# Editing a minibinder against alkaline shock protein 23

A phenylalanine on a helix, next to a strand whose backbone is available for pairing, marks this site on alkaline shock protein 23 from Anaerococcus. All structures and outcomes here are computed rather than measured: changes in binding reflect how a structure prediction model rates each variant's interface.

Target sequence, possibly one domain of the protein: MDRIENKEIQAEYANEVSEYTINDNVIAKIAKKVLTKTDGILELKKNVFSSIADNFTDGENTSGISIDVDDAKNAVVHTKIILEYGKKAQEVFASLDRNIKKEVYSLTGINVQAVKAEIVDVLTKEEYEEKNSKDKEDK

Starting 68-residue minibinder: SEVRLRPVVEELREDRDKNGRLKPSLIFPFEEIPEDADVTDEELAEAERNFDREFARFQELVAIRRAQ

This is the structural model for those sequences.
């Protein structure tokens, strides 16, 4: 009984893994690429912005992205961002939401059920570049 | 072909850092509106106005932090 059940479970699990073997790291890399190409988003970089270390929580990567996968087919993407001053947050995030869902599905077959953006600051490009350059020089 | 989206303010956080300075953040997912959903244009516009109000409050908190 136990051997038969284990083999069936392992075979079913292996089939799912072989068909949809995508871990959170792959989804996060796709999301990061979309973030860097989205007009109005200034990327949050933990290792560059020492003043923002308190904004990061457990389970996030250095870009403030974390992935929740409730099974192999559904994901929720959490991302912390800095919004560029003068941009409409609703337009920027709608573009982000659409493109993350499209790219993740296109490349992995995984449905992103939700993209949850957390805006932690609003900066001009000049302010962002100044913070980014200053932190790099100190580190 | 485009899916309709409704902004949803999940949370406006008014946390403080270890020095007592404001550390605000605004969490807002968009909800996909199903094609057969009974959501009027006026309801969508209200959701957008609610987001704008919460975002303006977030910006005020950021400005307070910068003045500290």
């Amino acid at each position: 009984m136990d051997r038969i059940e284990n083999k069936e479970i392992q075979a079913e699990y292996a089939n799912e893994v072989s068909e949809y073997t995508i871990n959170d790291n792959v989804i996060a890399k796709i999301a990061k690429k979309v973030l860097t190409k989205t007009d109005g988003i200034l990327e949050l970089k933990k290792n560059v912005f020492s003043s923002i270390a308190d904004n990061f929580t457990d389970g996030e990567n250095t870009s403030g992205i974390s992935i929740d996968v409730d099974d192999a087919k559904n994901a929720v993407v959490h991302t912390k961002i800095i919004l560029e001053y003068g941009k409409k947050a609703q337009e920027v995030f709608a573009s982000l939401d659409r493109n993350i869902k499209k790219e993740v599905y296109s490349l992995t077959g995984i449905n992103v059920q939700a993209v949850k953006a957390e805006i932690v600051d609003v900066l001009t490009k000049e302010e962002y570049e100044e913070k980014n350059s200053k932190d790099k020089e100190d580190k | 072909s485009e899916v309709r989206l409704r902004p949803v303010v999940e949370e406006l956080r008014e946390d403080r850092d270890k020095n007592g300075r404001l550390k605000p953040s605004l969490i807002f997912p968009f909800e996909e509106i199903p094609e057969d959903a009974d959501v009027t244009d006026e309801e969508l516009a209200e959701a957008e106005r609610n987001f704008d109000r919460e975002f303006a409050r977030f910006q005020e908190l950021v400005a307070i932090r910068r003045a500290q």

That phenylalanine is target Phe93, and binder Phe28 and Phe30 rest against it. Both belong to the binder's second strand, which pairs with the target backbone at Ala117 and Ile119. The binder's helix adds Phe51, Phe55 and Phe58 alongside. Each design is built on and compared with the baseline, the best design so far, which is initially the starting sequence.

## L5Y+F28V+F55S

L5Y+F28V+F55S is predicted to be very harmful. In the baseline, binder Leu5 touches target Ala94, while binder Phe28 and Phe55 both cover target Ile119. Valine and serine probably leave that hydrophobic surface underfilled, although the variant cannot be placed reliably.

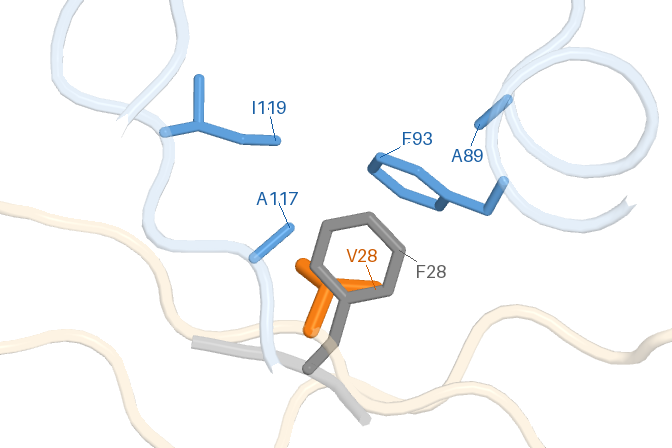
F28V is shown with the old side chain gray, the new one orange, and target Ala89, Phe93, Ala117 and Ile119 blue. Only one of the repeated predictions is pictured each time, with dashes for its possible hydrogen bonds; the text follows the consensus of the predictions, so the two can differ.

## E10Q+F51Y+R66S

The modelled interaction gets weaker with E10Q+F51Y+R66S. Binder Glu10 and Arg66 form salt bridges to target Lys116 and Asp121 respectively, and their neutral replacements keep no lasting contact. Binder Tyr51 only grazes target Ala89, so lost packing may compound the lost charge pairing.

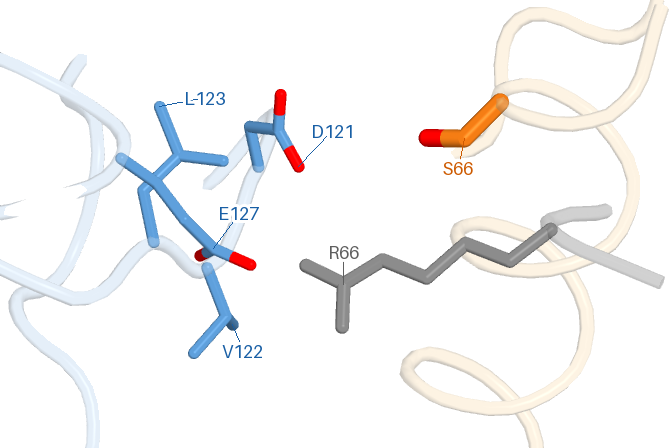
R66S is shown beside target Asp121, Val122 and Glu127.

## F30N+D52G+F55W

F30N+D52G+F55W is expected to give a much weaker binder, with no trustworthy binding geometry. The edits remove a ring from target Phe93, drop a hydrogen bond to target Gln90, and enlarge the side chain facing target Leu83. Glycine may also loosen the binder's helix.

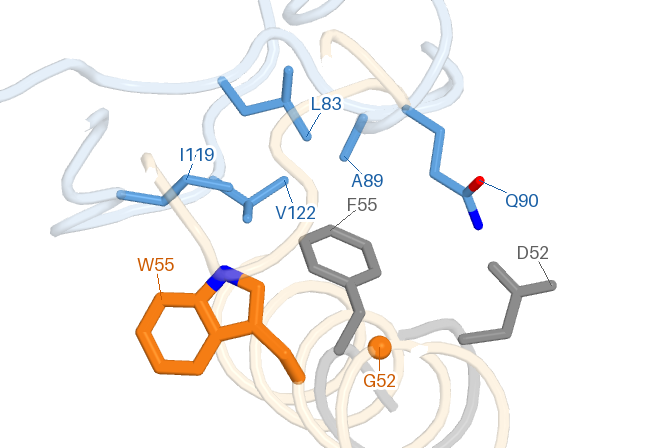
F55W and D52G are laid onto the baseline pose near target Leu83, Gln90 and Ile119.

## E10Q+F30L+F55M

E10Q+F30L+F55M is inferior by the score. Binder Leu30 still meets target Phe93 and Ala94 but misses Gln90. Binder Met55 merely skims the patch that phenylalanine covers, and binder Gln10 cannot keep the salt bridge. Hydrophobic character without the matching shape may be insufficient.

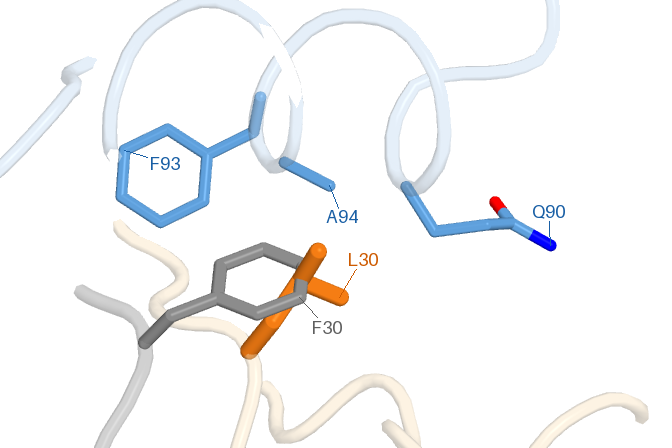
F30L appears against target Gln90, Phe93 and Ala94.

## S25T+L26A+V62A

With S25T+L26A+V62A, the modelled interaction gets much weaker. In the baseline, binder Ser25 hydrogen-bonds to target Glu118, binder Leu26 pairs its backbone with target Ile119, and binder Val62 hardly reaches the target. The replacements could in principle keep those bonds, and the new pose is uncertain, so contacts leave the drop unexplained.

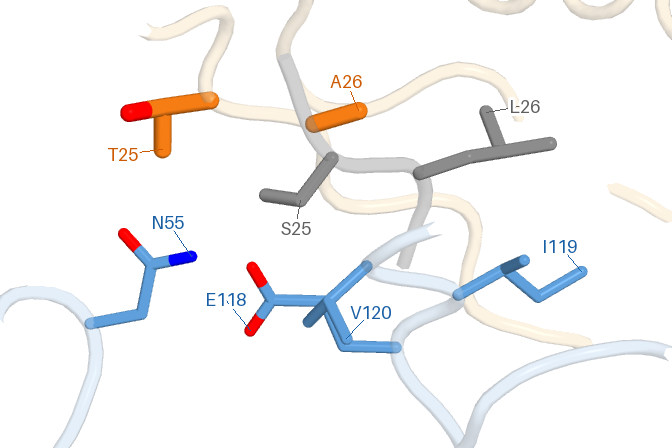
S25T and L26A are drawn with target Glu118, Ile119 and Val120.

## L5G+L26Y+F51Q

L5G+L26Y+F51Q is far inferior by the score and yields no dependable complex. Glycine removes the side chain touching target Ala94, glutamine replaces a ring lying on target Ala89 and Gln90, and tyrosine adds bulk to the pairing strand. Any of these could contribute.

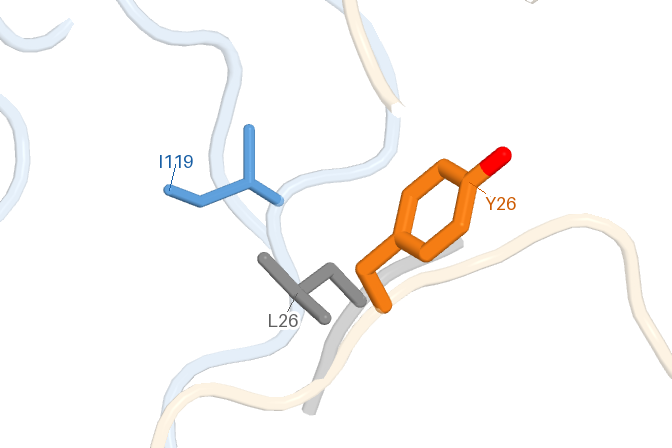
L26Y is shown opposite target Ile119.

## L26R+F30Y+E48R

The prediction for L26R+F30Y+E48R is strongly harmful. It puts a charge on the pairing strand, adds a hydroxyl near target Phe93, and reverses a helix charge beside target Gln90. Without a reliable pose, the new contacts offer no explanation.

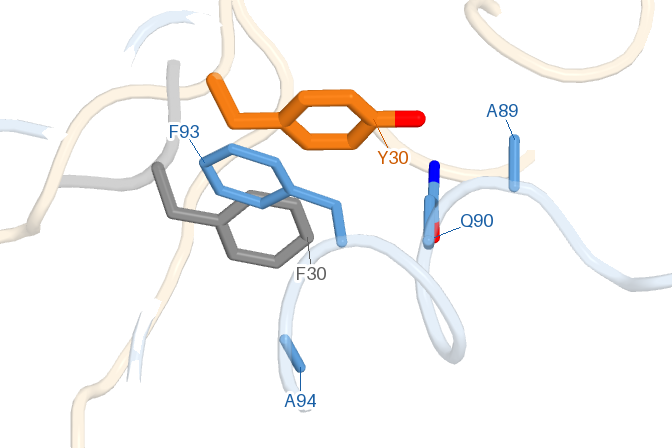
F30Y appears among target Ala89, Gln90, Phe93 and Ala94.

## P7E+F28M+D52I

A much weaker binder is expected from P7E+F28M+D52I. Binder Pro7 and Asp52 both contact target Gln90, and isoleucine cannot reproduce aspartate's hydrogen bond. Methionine also replaces a ring against target Phe93. These are plausible costs, though the variant's placement is unresolved.

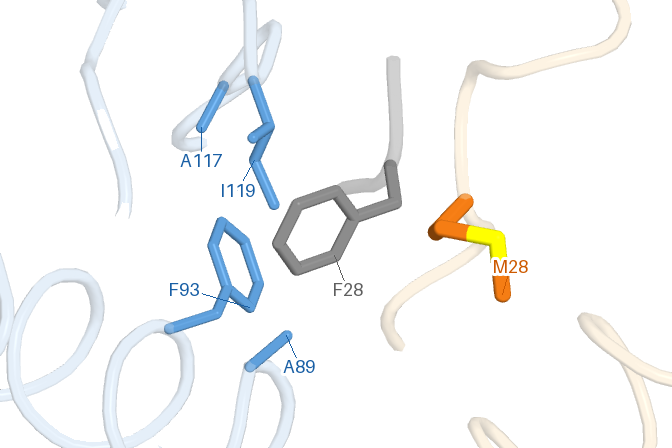
F28M is drawn with target Phe93, Ala117 and Ile119.

## L26M+F28M+R66V

L26M+F28M+R66V is predicted to be harmful. Both methionines preserve the backbone pairing, and binder Met28 nestles against target Ala89, Phe93 and Ile119. Binder Val66, however, loses arginine's links to target Asp121 and Val122, and the helix gives up some contact with target Gln90. The cost may therefore lie mainly along the helix.

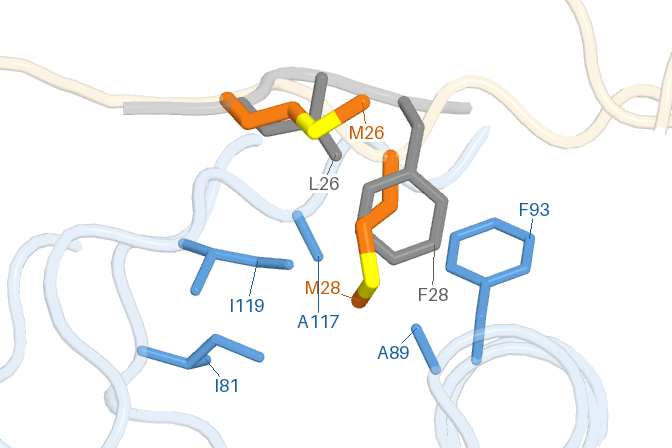
F28M and L26M are shown near target Ala89, Phe93 and Ile119.

## P24S+F28L+E32K

P24S+F28L+E32K makes the modelled interaction far weaker, leaving no credible pose. Binder Glu32 pairs with target Lys101, which a lysine would probably repel. Leucine offers target Phe93 less surface, and losing binder Pro24 may make the strand more flexible.

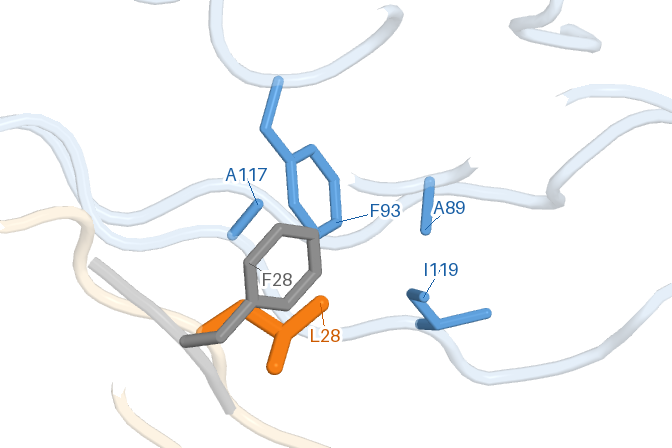
F28L appears beside target Phe93, Ala117 and Ile119.

## I27T+F28M+R66P

By the score, I27T+F28M+R66P is inferior, and its position on the target is uncertain. The strand edits alter side chains lying against target Glu118 and Phe93. Proline cannot form the salt bridge to target Asp121 and may distort the end of the binder's helix.

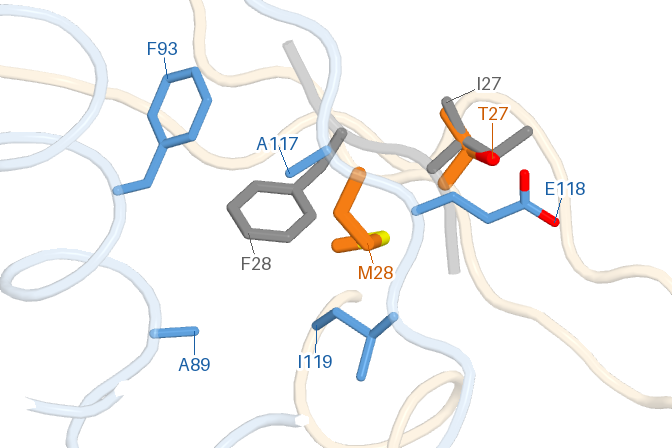
F28M and I27T are drawn with target Phe93, Glu118 and Ile119.

## P29V+F30Y+E32N

P29V+F30Y+E32N is predicted to be very helpful and becomes the baseline. Binder Tyr30 retains the ring's packing and adds a hydrogen bond to the backbone of target Gln90. Binder Asn32 gives up the salt bridge to target Lys101 but also avoids the like charge of target Asp97.

Binder Val29, like the proline, makes only glancing contact. Valine suits a strand and restores a backbone NH, so it may help through conformation, but these edits cannot be credited separately.

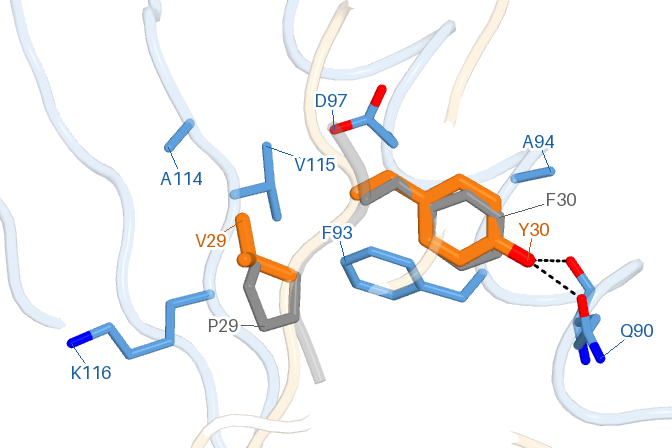
F30Y and P29V are shown with target Gln90, Phe93, Ala114 and Val115.

## Y30F+N32E+E48R

The modelled interaction gets stronger with Y30F+N32E+E48R, and all three edits carry into the new baseline. Two are reversions, removing tyrosine's hydrogen bond and restoring the salt bridge to target Lys101. Tyrosine and asparagine are thus dispensable here, which suggests that the retained Val29 matters. Binder Arg48 makes the same backbone hydrogen bond and packing with target Gln90 as glutamate, so its contacts do not explain the gain.

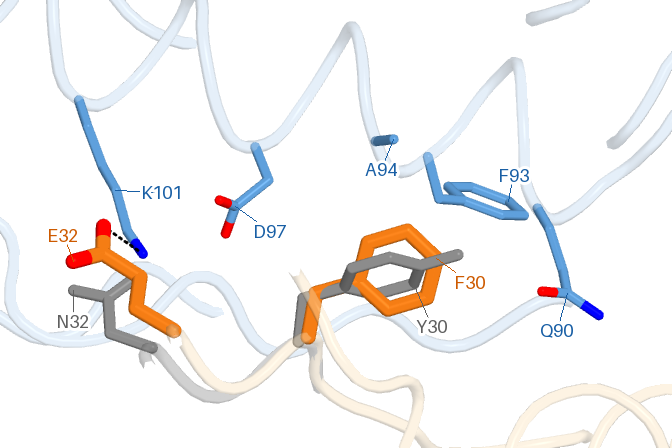
Y30F and N32E appear with target Gln90, Phe93, Asp97 and Lys101.

## K18L+F30W+F55D

Against this baseline, K18L+F30W+F55D is expected to be a much weaker binder. Binder Trp30 keeps its packing and reaches target Asp97, while binder Leu18, in a loop, has no stable contact. The likelier problem is binder Asp55, a charge replacing the ring that covers target Leu83, Ala89, Ile119 and Val122.

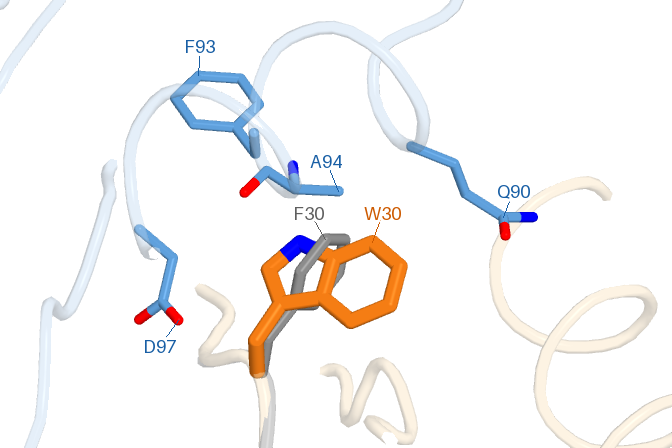
F30W is drawn against target Gln90, Phe93, Ala94 and Asp97.

## K23R+L26A+E32N

K23R+L26A+E32N comes out far inferior by the score. Despite keeping the charge, binder Arg23 loses lysine's hold on target Asp54 and Asn55. Binder Ala26 maintains its backbone bond, but nearby packing on target Ala117 and Val120 disappears, hinting that leucine supports its neighbours. The salt bridge to target Lys101 also goes.

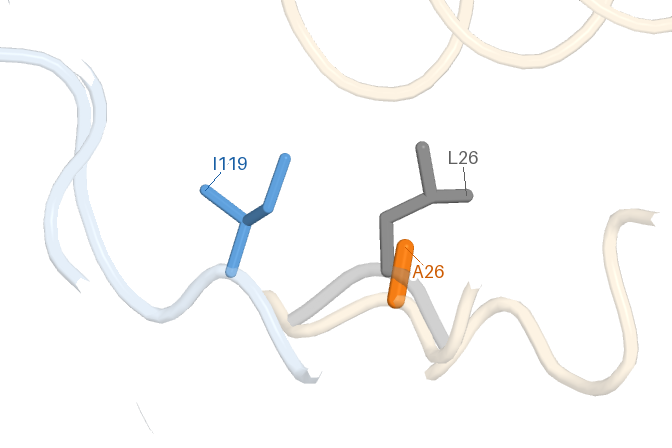
L26A is shown opposite target Ile119.

## E10T+L26Y+V29N

The modelled interaction weakens sharply with E10T+L26Y+V29N. Binder Thr10 loses the salt bridge to target Lys116, and binder Glu32 separates from target Lys101. Binder Tyr26 still pairs through its backbone. Binder Asn29 gains contact with target Lys116, but asparagine is a poorer strand former than valine, which may matter more.

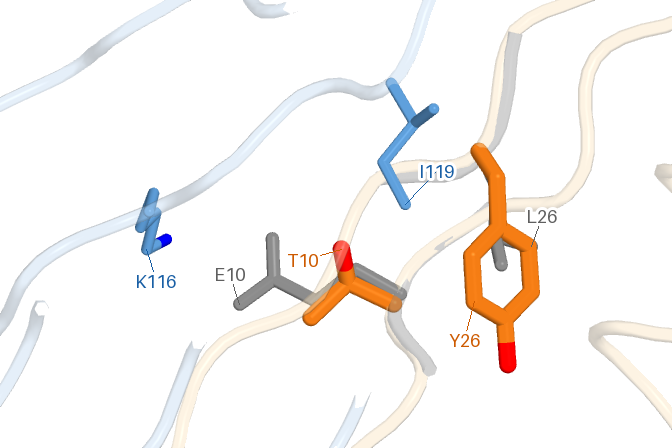
L26Y and E10T appear with target Lys116 and Ile119.

## P7S+V9S+F30Y

P7S+V9S+F30Y is predicted to be highly harmful. The edited residues' contacts change little, and this time binder Tyr30 makes no hydrogen bond to the target. Binder Glu10 and Arg13 lose their salt bridges to target Lys116 and Glu118, perhaps because the serines unsettle the first strand, which carries them.

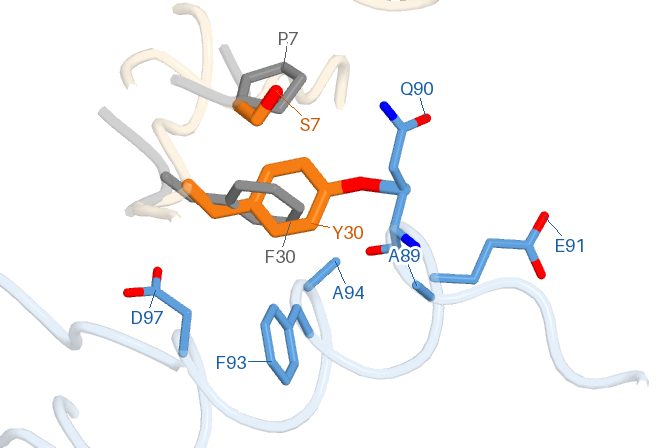
F30Y and P7S are drawn near target Gln90, Phe93 and Ala94.

## P7Q+S25R+D52Y

A weaker binder is expected from P7Q+S25R+D52Y. Binder Arg25 gains a salt bridge to target Glu118, but gives up serine's hydrogen bond and its contact with target Val120. Binder Gln7 and Tyr52 both lean on target Gln90, without aspartate's hydrogen bond. The larger side chains apparently fail to repay what they displace.

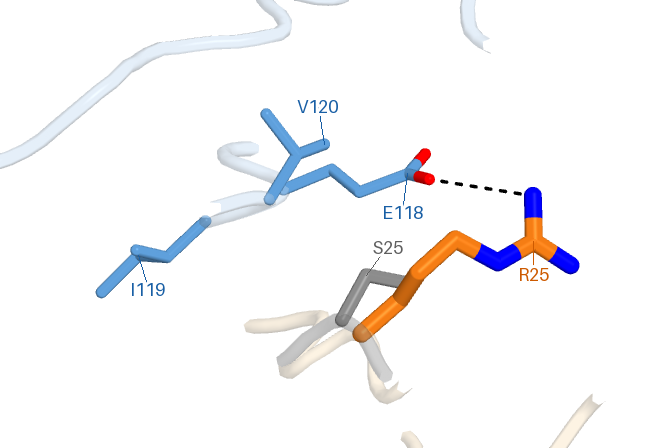
S25R is shown beside target Glu118, Ile119 and Val120.

## P29V+E48R and what the target wants

The best design overall comes from the Y30F+N32E+E48R step. It differs from the start only by P29V+E48R, has a confidently modelled interface, and is expected to be a far stronger binder.

Final sequence: SEVRLRPVVEELREDRDKNGRLKPSLIFVFEEIPEDADVTDEELAEARRNFDREFARFQELVAIRRAQ

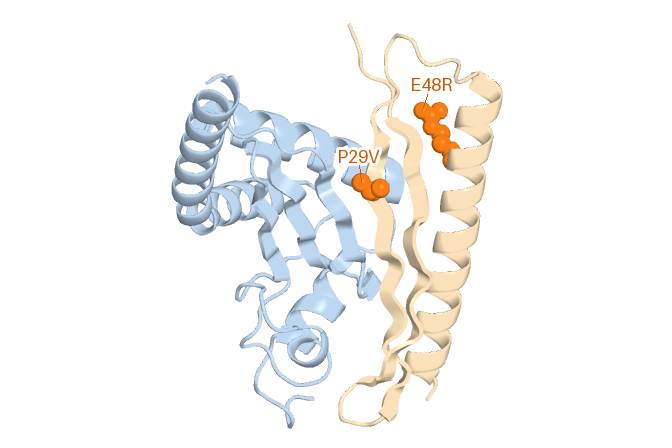
The final complex shows the target in pale blue and the binder in pale orange, with the P29V and E48R side chains as orange spheres.

The predictions favor a binder strand that pairs, through Leu26 and Phe28, with target Ile119 and Ala117. They also favor strand-friendly valine at binder position 29 together with Arg48, although neither is tested alone. Aromatic rings carry the packing: binder Phe28 and Phe30 around target Phe93, and binder Phe51, Phe55 and Phe58 across target Ala89, Ile119 and Val122. Tyrosine at binder position 30 can fit, depending on context.

Around that core, the predictions favor complementary charges, with binder Glu10, Arg13 and Arg66 facing target Lys116, Glu118 and Asp121, plus hydrogen bonds from binder Lys23, Ser25 and Asp52. They disfavor small or polar replacements for the rings, removal of those charges, and substitution of binder Leu26, Phe28 or Phe55. Because every design combines edits, each preference at a single position remains an inference.